Client: What surface does this nanobody cover on its target, an anti-sigma factor antagonist from a Leptospiraceae bacterium?

Target: MEYTIRDKGIHKIYELVGSLDIYSASKMKKEINAVLDEDDIDSLVLDMSKVTHMDSSGIALIANLQKKMKTAGSKFALLNVTNDIMAVLRLSSLDNFFTIYNSETDLK

Starting nanobody: QVQLQESGGGLVQAGDSLRLSCAASGRTSSTNVMGWFRQAPGKEREFVAGIRWSSGRTHYADFVKGRFTISRDNVKNTVYLQMNSLKPEDTAVYYCAAAKSMVKLTEVGGVQYWGQGTQVTVSS

This is the structural model for those sequences.
């Protein structure tokens, strides 16, 4: 799992590449939490367009980040979720649990 | 070093309004948010409201229910808490707080700088 970071207005967008599994999700959780401790991020967005695989560890990461952001009165969203990843969310009954945008221009 | 000085506390009657001020001196770019906590006798210090210096975007604890409004004045480096429709249960020492992020501000342990506190007492 690799990622790049870009800004659009108040949105900090993490473009994820590869798989969200037990190892990459753990590493990414530590790295993003360190940024959240040092910087004031008002909106966190995960661009999922290049995510090829996600398991329960990936789902747990995303849920944890959403909870942390919402608890601080900040925004959290997923962007460009592919059909394969959406199917993973549906199997876990979480397809309506997250805020999901299909285009960066729809970010609010 | 950031120094925080609260003012505006006092004794008021239920239903009254009160405005707290917090002047910040020595503020740095790493202190991006400010807010208010309160501590009633025998209770733990709890988050009340926070505001981002740059955007002015705010966050409130659920118990506020629209009765309190936080604001800031970037020129005076001052944060305000307008408290309306005060109730006896709002009686507490109110503390100004500063932190790196709103995430850190909502945690007592995440606060970088505290003011000395100002007493607010609401009689029935």
């Amino acid at each position: 799992m690799e990622y790049t970071i870009r800004d659009k207005g108040i949105h900090k967008i993490y473009e994820l590449v590869g798989s969200l599994d037990i190892y990459s999700a753990s590493k990414m959780k530590k790295e993003i939490n360190a940024v959240l401790d040092e910087d004031d991020i008002d909106s966190l967005v995960l661009d999922m367009s290049k995510v090829t695989h996600m398991d329960s560890s990936g789902i747990a990461l995303i849920a944890n980040l959403q909870k942390k952001m919402k608890t601080a009165g900040s925004k959290f969203a997923l962007l460009n979720v592919t059909n394969d990843i959406m199917a993973v969310l549906r199997l876990s009954s979480l397809d309506n649990f997250f805020t999901i945008y299909n285009s960066e221009t729809d970010l609010k | 070093q950031v120094q925080l000085q609260e003012s505006g506390g006092g004794l008021v009657q239920a239903g009254d309004s009160l405005r707290l001020s917090c002047a910040a001196s020595g503020r740095t770019s790493s202190t991006n948010v400010m807010g208010w906590f309160r501590q009633a006798p025998g209770k733990e210090r709890e988050f009340v409201a926070g505001i981002r210096w740059s955007s002015g975007r705010t966050h409130y604890a659920d118990f506020v229910k629209g009765r309190f409004t936080i604001s800031r004045d970037n020129v005076k480096n001052t944060v305000y808490l307008q408290m309306n429709s005060l109730k006896p249960e709002d009686t507490a020492v109110y503390y100004c707080a500063a932190a790196k992020s709103m995430v850190k501000l909502t945690e007592v342990g995440g606060v970088q700088y505290w003011g000395q506190g100002t007493q607010v007492t609401v009689s029935s």

Consultant: It covers two helix ends and their adjoining loops: the target's largely acidic stretch from Leu36 to Asp42, and Lys68 to Ser74. Numbering is sequential along each chain, not by an antibody scheme. All structures and outcomes here are predictions, and real binding may differ.

Client: What does swapping the binder's arginine 52 to methionine do?

Consultant: It is predicted to destabilize the complex greatly. In CDR2, Arg52 forms salt bridges with target Asp40 and Asp42 and hydrogen-bonds to Ser74. The mutant has no reliable placement, plausibly because neutral methionine cannot pair with those acids.

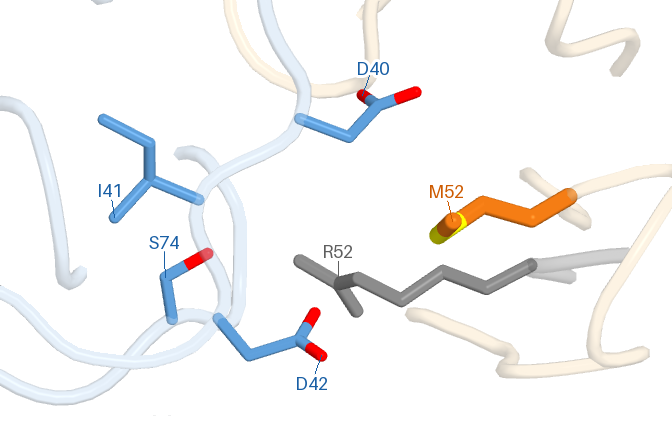
Arginine 52 to methionine near target Asp40, Asp42 and Ser74, with the old side chain gray, the new orange and the target blue. Only one of the repeated predictions is pictured each time, with dashes for its possible hydrogen bonds; only those that persist from model to model count as bonds in the text.

Client: And lysine 104 to arginine, in CDR3?

Consultant: Predicted binding is about unchanged, so the starting design remains the current lead. Both cations rest against target Asp37. Arginine adds a hydrogen bond to its backbone, while binder Val103 loses contact with target Lys68.

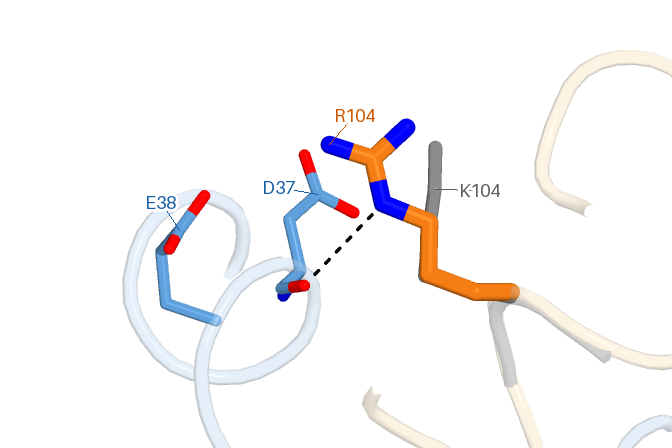
Lysine 104 to arginine beside target Asp37 and Glu38.

Client: Threonine 106 to valine?

Consultant: This is a far better predicted binder and becomes the current lead. The CDR3 swap replaces a hydroxyl with a methyl, but either residue only grazes target Thr71 and Ala72, so the contacts leave the gain unexplained.

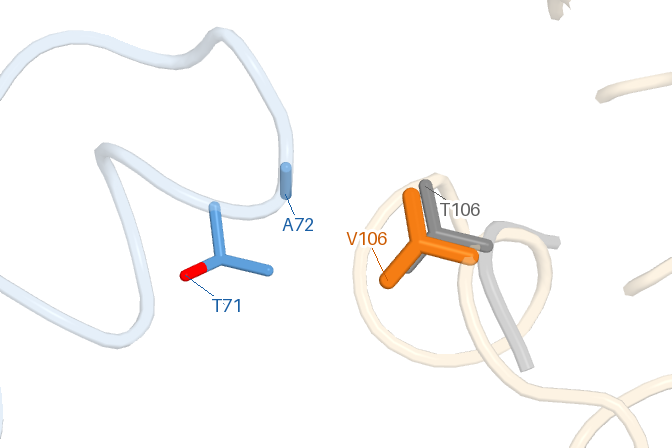
Threonine 106 to valine beside target Thr71 and Ala72.

Client: What about lysine 100 to arginine with valine 103 to threonine?

Consultant: This CDR3 pair is expected to hurt and is dropped. Position 100 still touches target Glu38 but loses its salt bridge. Thr103 keeps target Lys68, adds Ala72 and hydrogen-bonds to the Leu36 backbone. Either swap could be responsible.

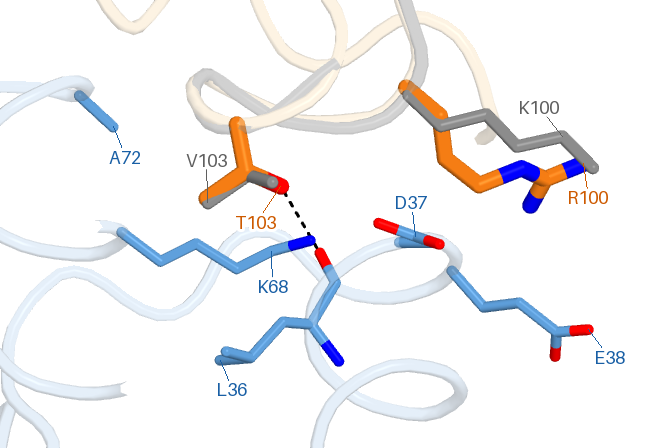
Valine 103 to threonine and lysine 100 to arginine near target Leu36, Glu38 and Lys68.

Client: Valine 103 to phenylalanine?

Consultant: The mutant is less likely to bind, by the model, so valine stays. Valine touches only target Lys68, whereas the ring also reaches Leu36, Ile41, Met69 and Ala72. That broader packing does not explain the decline.

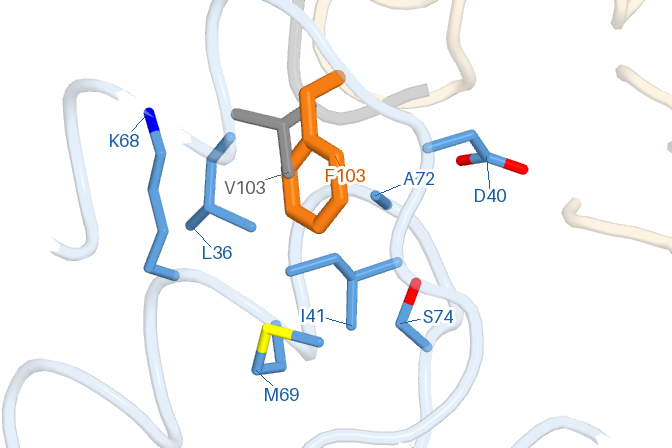
Valine 103 to phenylalanine among target Leu36, Ile41, Lys68 and Met69.

Client: Arginine 52 to tyrosine, lysine 100 to arginine and valine 103 to arginine?

Consultant: Together they make a far poorer predicted binder, which the model cannot dock with confidence. Losing Arg52's pairing with target Asp40 and Asp42 is a likely contributor.

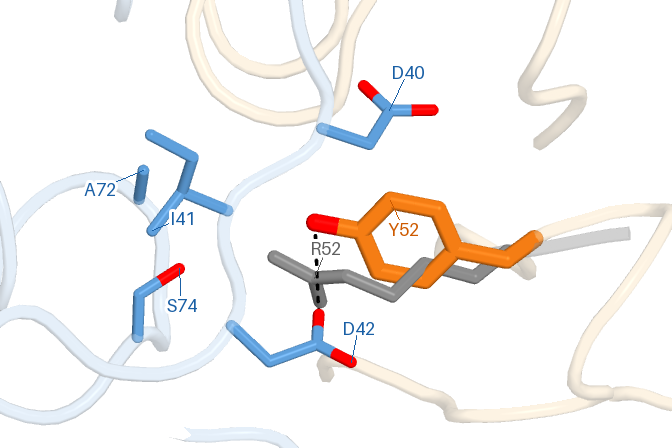
Arginine 52 to tyrosine near target Asp40, Asp42 and Ser74.

Client: How about tryptophan 53 to leucine with lysine 104 to arginine?

Consultant: They are expected to help, and both enter the current lead. Arg104 keeps target Asp37 and adds a salt bridge to Glu38, while binder Ser101 gains a hydrogen bond to the target's Asp37 backbone. Position 53, in CDR2, makes no lasting contact either way. Arg104 alone was neutral earlier, so the credit stays with the pair.

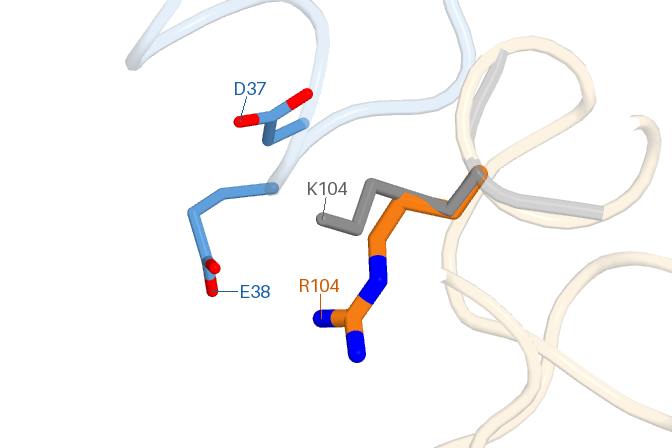
Lysine 104 to arginine near target Asp37 and Glu38.

Client: Arginine 57 to serine, lysine 100 to threonine and valine 106 to isoleucine?

Consultant: These are predicted to destabilize the complex severely. In CDR2, position 57 loses its salt bridge to target Asp42. Thr100 hydrogen-bonds to the target's Asp37 backbone, but Glu38 loses its bridges to binder positions 100 and 104. Ile106 adds contact with target Thr71, apparently too little to offset the lost charge pairing.

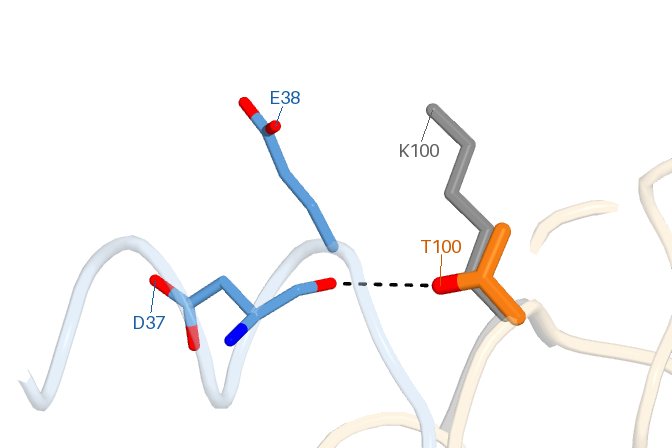
Lysine 100 to threonine beside target Asp37 and Glu38.

Client: Serine 101 to aspartate?

Consultant: It is expected to hurt badly. This CDR3 serine hydrogen-bonds to the backbone of target Leu36 and Asp37 and lies against Asp40. Aspartate leaves no trustworthy pose, perhaps because it brings bulk and negative charge into a tight, acidic spot.

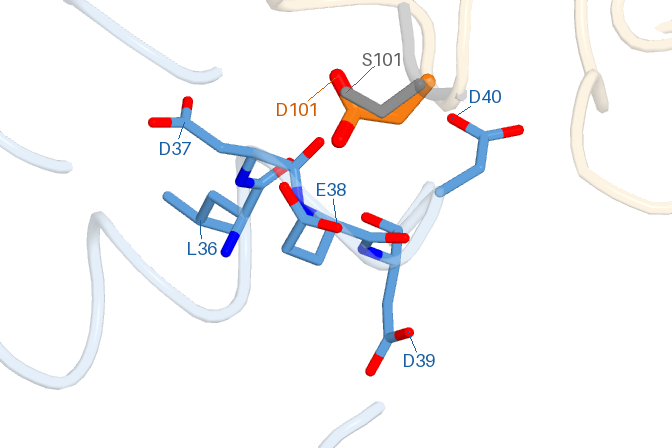
Serine 101 to aspartate, overlaid on the earlier pose, near target Leu36, Asp37 and Asp40.

Client: Arginine 52 to serine, lysine 100 to arginine and arginine 104 to leucine?

Consultant: By the model, this mutant is far less likely to bind. Ser52 hydrogen-bonds to target Asp40 but forfeits both salt bridges. Leu104 cannot bridge to target Glu38, though Arg100 does. Binder Arg57 picks up target Asp40 and Ser74, seemingly without making up the loss.

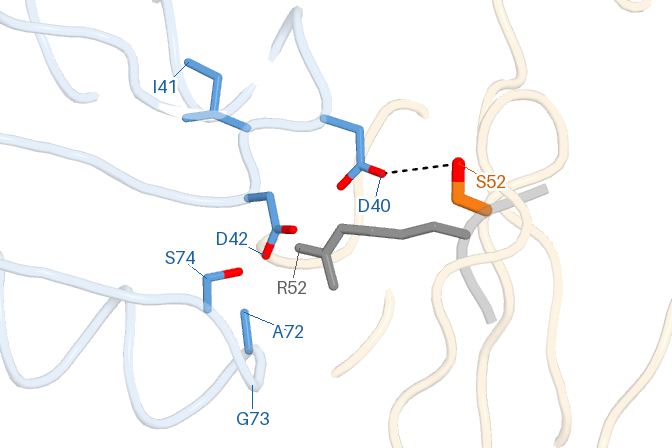
Arginine 52 to serine near target Asp40, Asp42 and Ser74.

Client: Asparagine 32 to leucine, arginine 52 to asparagine and valine 106 to glutamine?

Consultant: The result is a much poorer predicted binder. Asn52 offers target Asp40 a hydrogen bond in place of arginine's salt bridges, probably the main cost. In CDR1, position 32 loses its faint touch on target Asp40, while Gln106 reaches target Thr71 as well as Ala72.

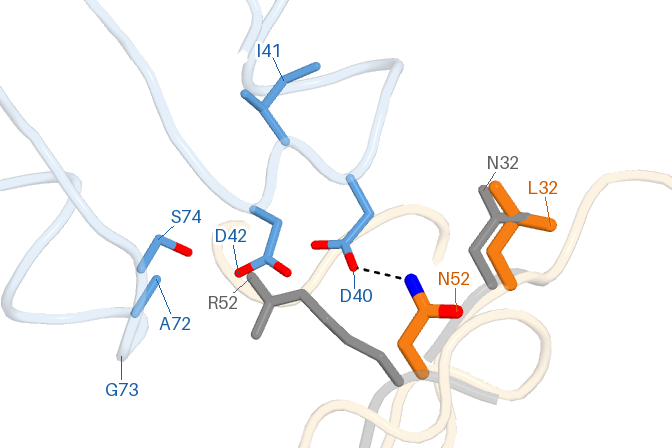
Arginine 52 to asparagine and asparagine 32 to leucine, with target Asp40 and Asp42.

Client: Serine 101 to lysine?

Consultant: It is predicted to destabilize the complex sharply. Where serine bonded to the target backbone, lysine yields no dependable arrangement. With both charges faring badly, size or hydrogen-bond geometry seems to matter more.

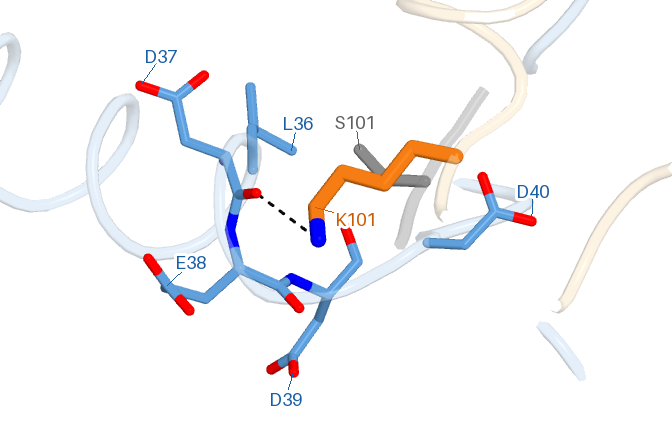
Serine 101 to lysine beside target Leu36 through Asp40.

Client: Serine 101 to tyrosine?

Consultant: This is also expected to hurt greatly, and the binding position becomes uncertain. Tyrosine keeps a hydroxyl, but its ring probably holds it too far out to reproduce serine's bonds to target Leu36 and Asp37.

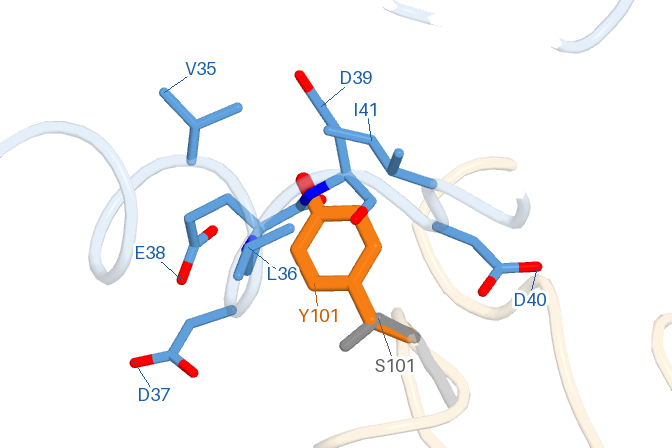
Serine 101 to tyrosine, overlaid on the earlier pose, near target Val35 through Ile41.

Client: Threonine 31 to valine?

Consultant: It is predicted to stabilize the complex and joins Leu53, Arg104 and Val106 in the current lead. Neither residue at this CDR1 position steadily touches the target, so the contacts offer no reason.

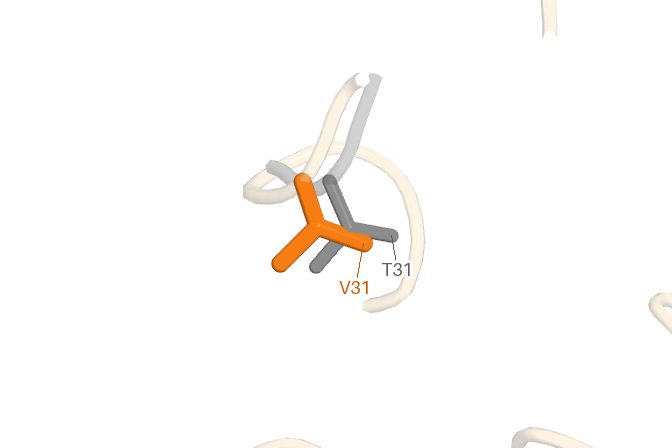
Threonine 31 to valine, with no target residue close enough to draw.

Client: Arginine 52 to isoleucine, arginine 57 to aspartate and arginine 104 to leucine?

Consultant: The model finds this mutant much less likely to bind and gives it no convincing placement. The swaps remove partners for target Glu38, Asp40 and Asp42, and the binder's new aspartate may repel Asp42.

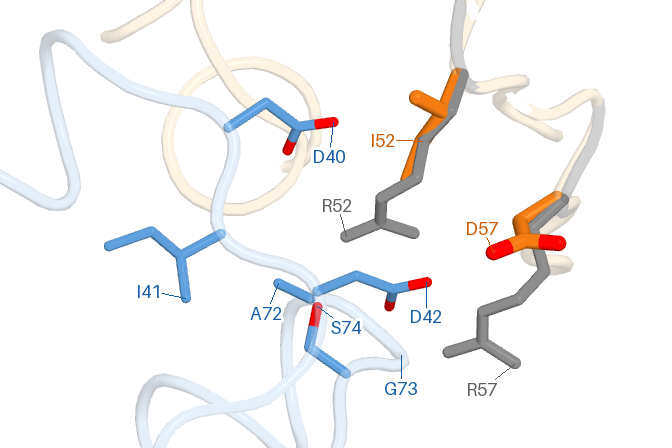
Arginine 52 to isoleucine and arginine 57 to aspartate, overlaid on the earlier pose, near target Asp40 and Asp42.

Client: Serine 55 to aspartate, methionine 102 to phenylalanine and valine 103 to phenylalanine?

Consultant: This is a better predicted binder and becomes the current lead. Phe103 keeps target Leu36 and Lys68 and adds Asp40, Ile41, Met69 and Ala72. Phe102 retains a backbone hydrogen bond to target Asp40 and leans on that residue instead of Ala72. Position 55, in CDR2, has no steady contact before or after. Binder Arg57 takes over target Ser74 from Arg52. Phe103 alone was unfavorable in an earlier lead, so no single swap earns the credit.

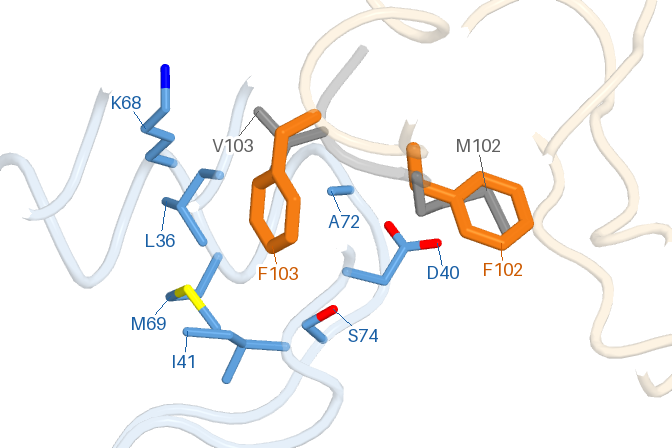
Valine 103 and methionine 102, each to phenylalanine, near target Leu36, Asp40, Lys68 and Met69.

Client: Which design comes out best overall?

Consultant: That one, a far better predicted binder than the start, with a confidently modelled interface. It carries Val31, Leu53, Asp55, Phe102, Phe103, Arg104 and Val106.

Final nanobody: QVQLQESGGGLVQAGDSLRLSCAASGRTSSVNVMGWFRQAPGKEREFVAGIRLSDGRTHYADFVKGRFTISRDNVKNTVYLQMNSLKPEDTAVYYCAAAKSFFRLVEVGGVQYWGQGTQVTVSS

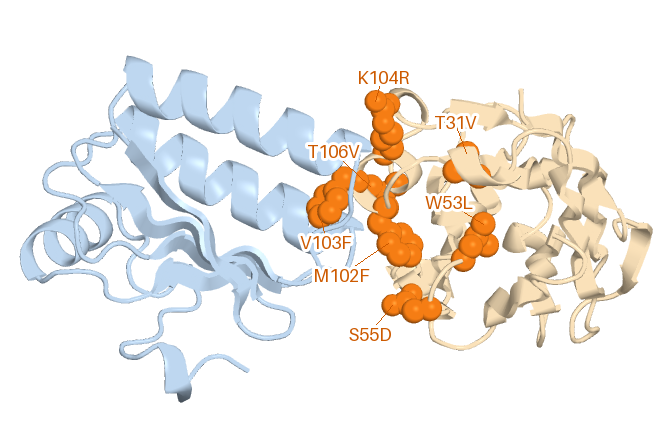
The final complex, with the target pale blue, the binder pale orange and side chains that differ from the start as orange spheres.

Client: So what does this target want from a binder?

Consultant: The predictions favor positive side chains facing its acids: Arg52 and Arg57 at the target's Asp40 and Asp42 loop, and Lys100 and Arg104 around its Glu38. They favor small, hydrogen-bonding Ser101 against the target backbone, and valine over threonine at binder position 106. Phe103 covers the target's nonpolar patch around Leu36, Ile41 and Met69, but is favored only in the design that also has Asp55 and Phe102. The predictions argue against replacing Arg52, enlarging Ser101 or stripping away positive charge, and against assuming that more contact means a better binder.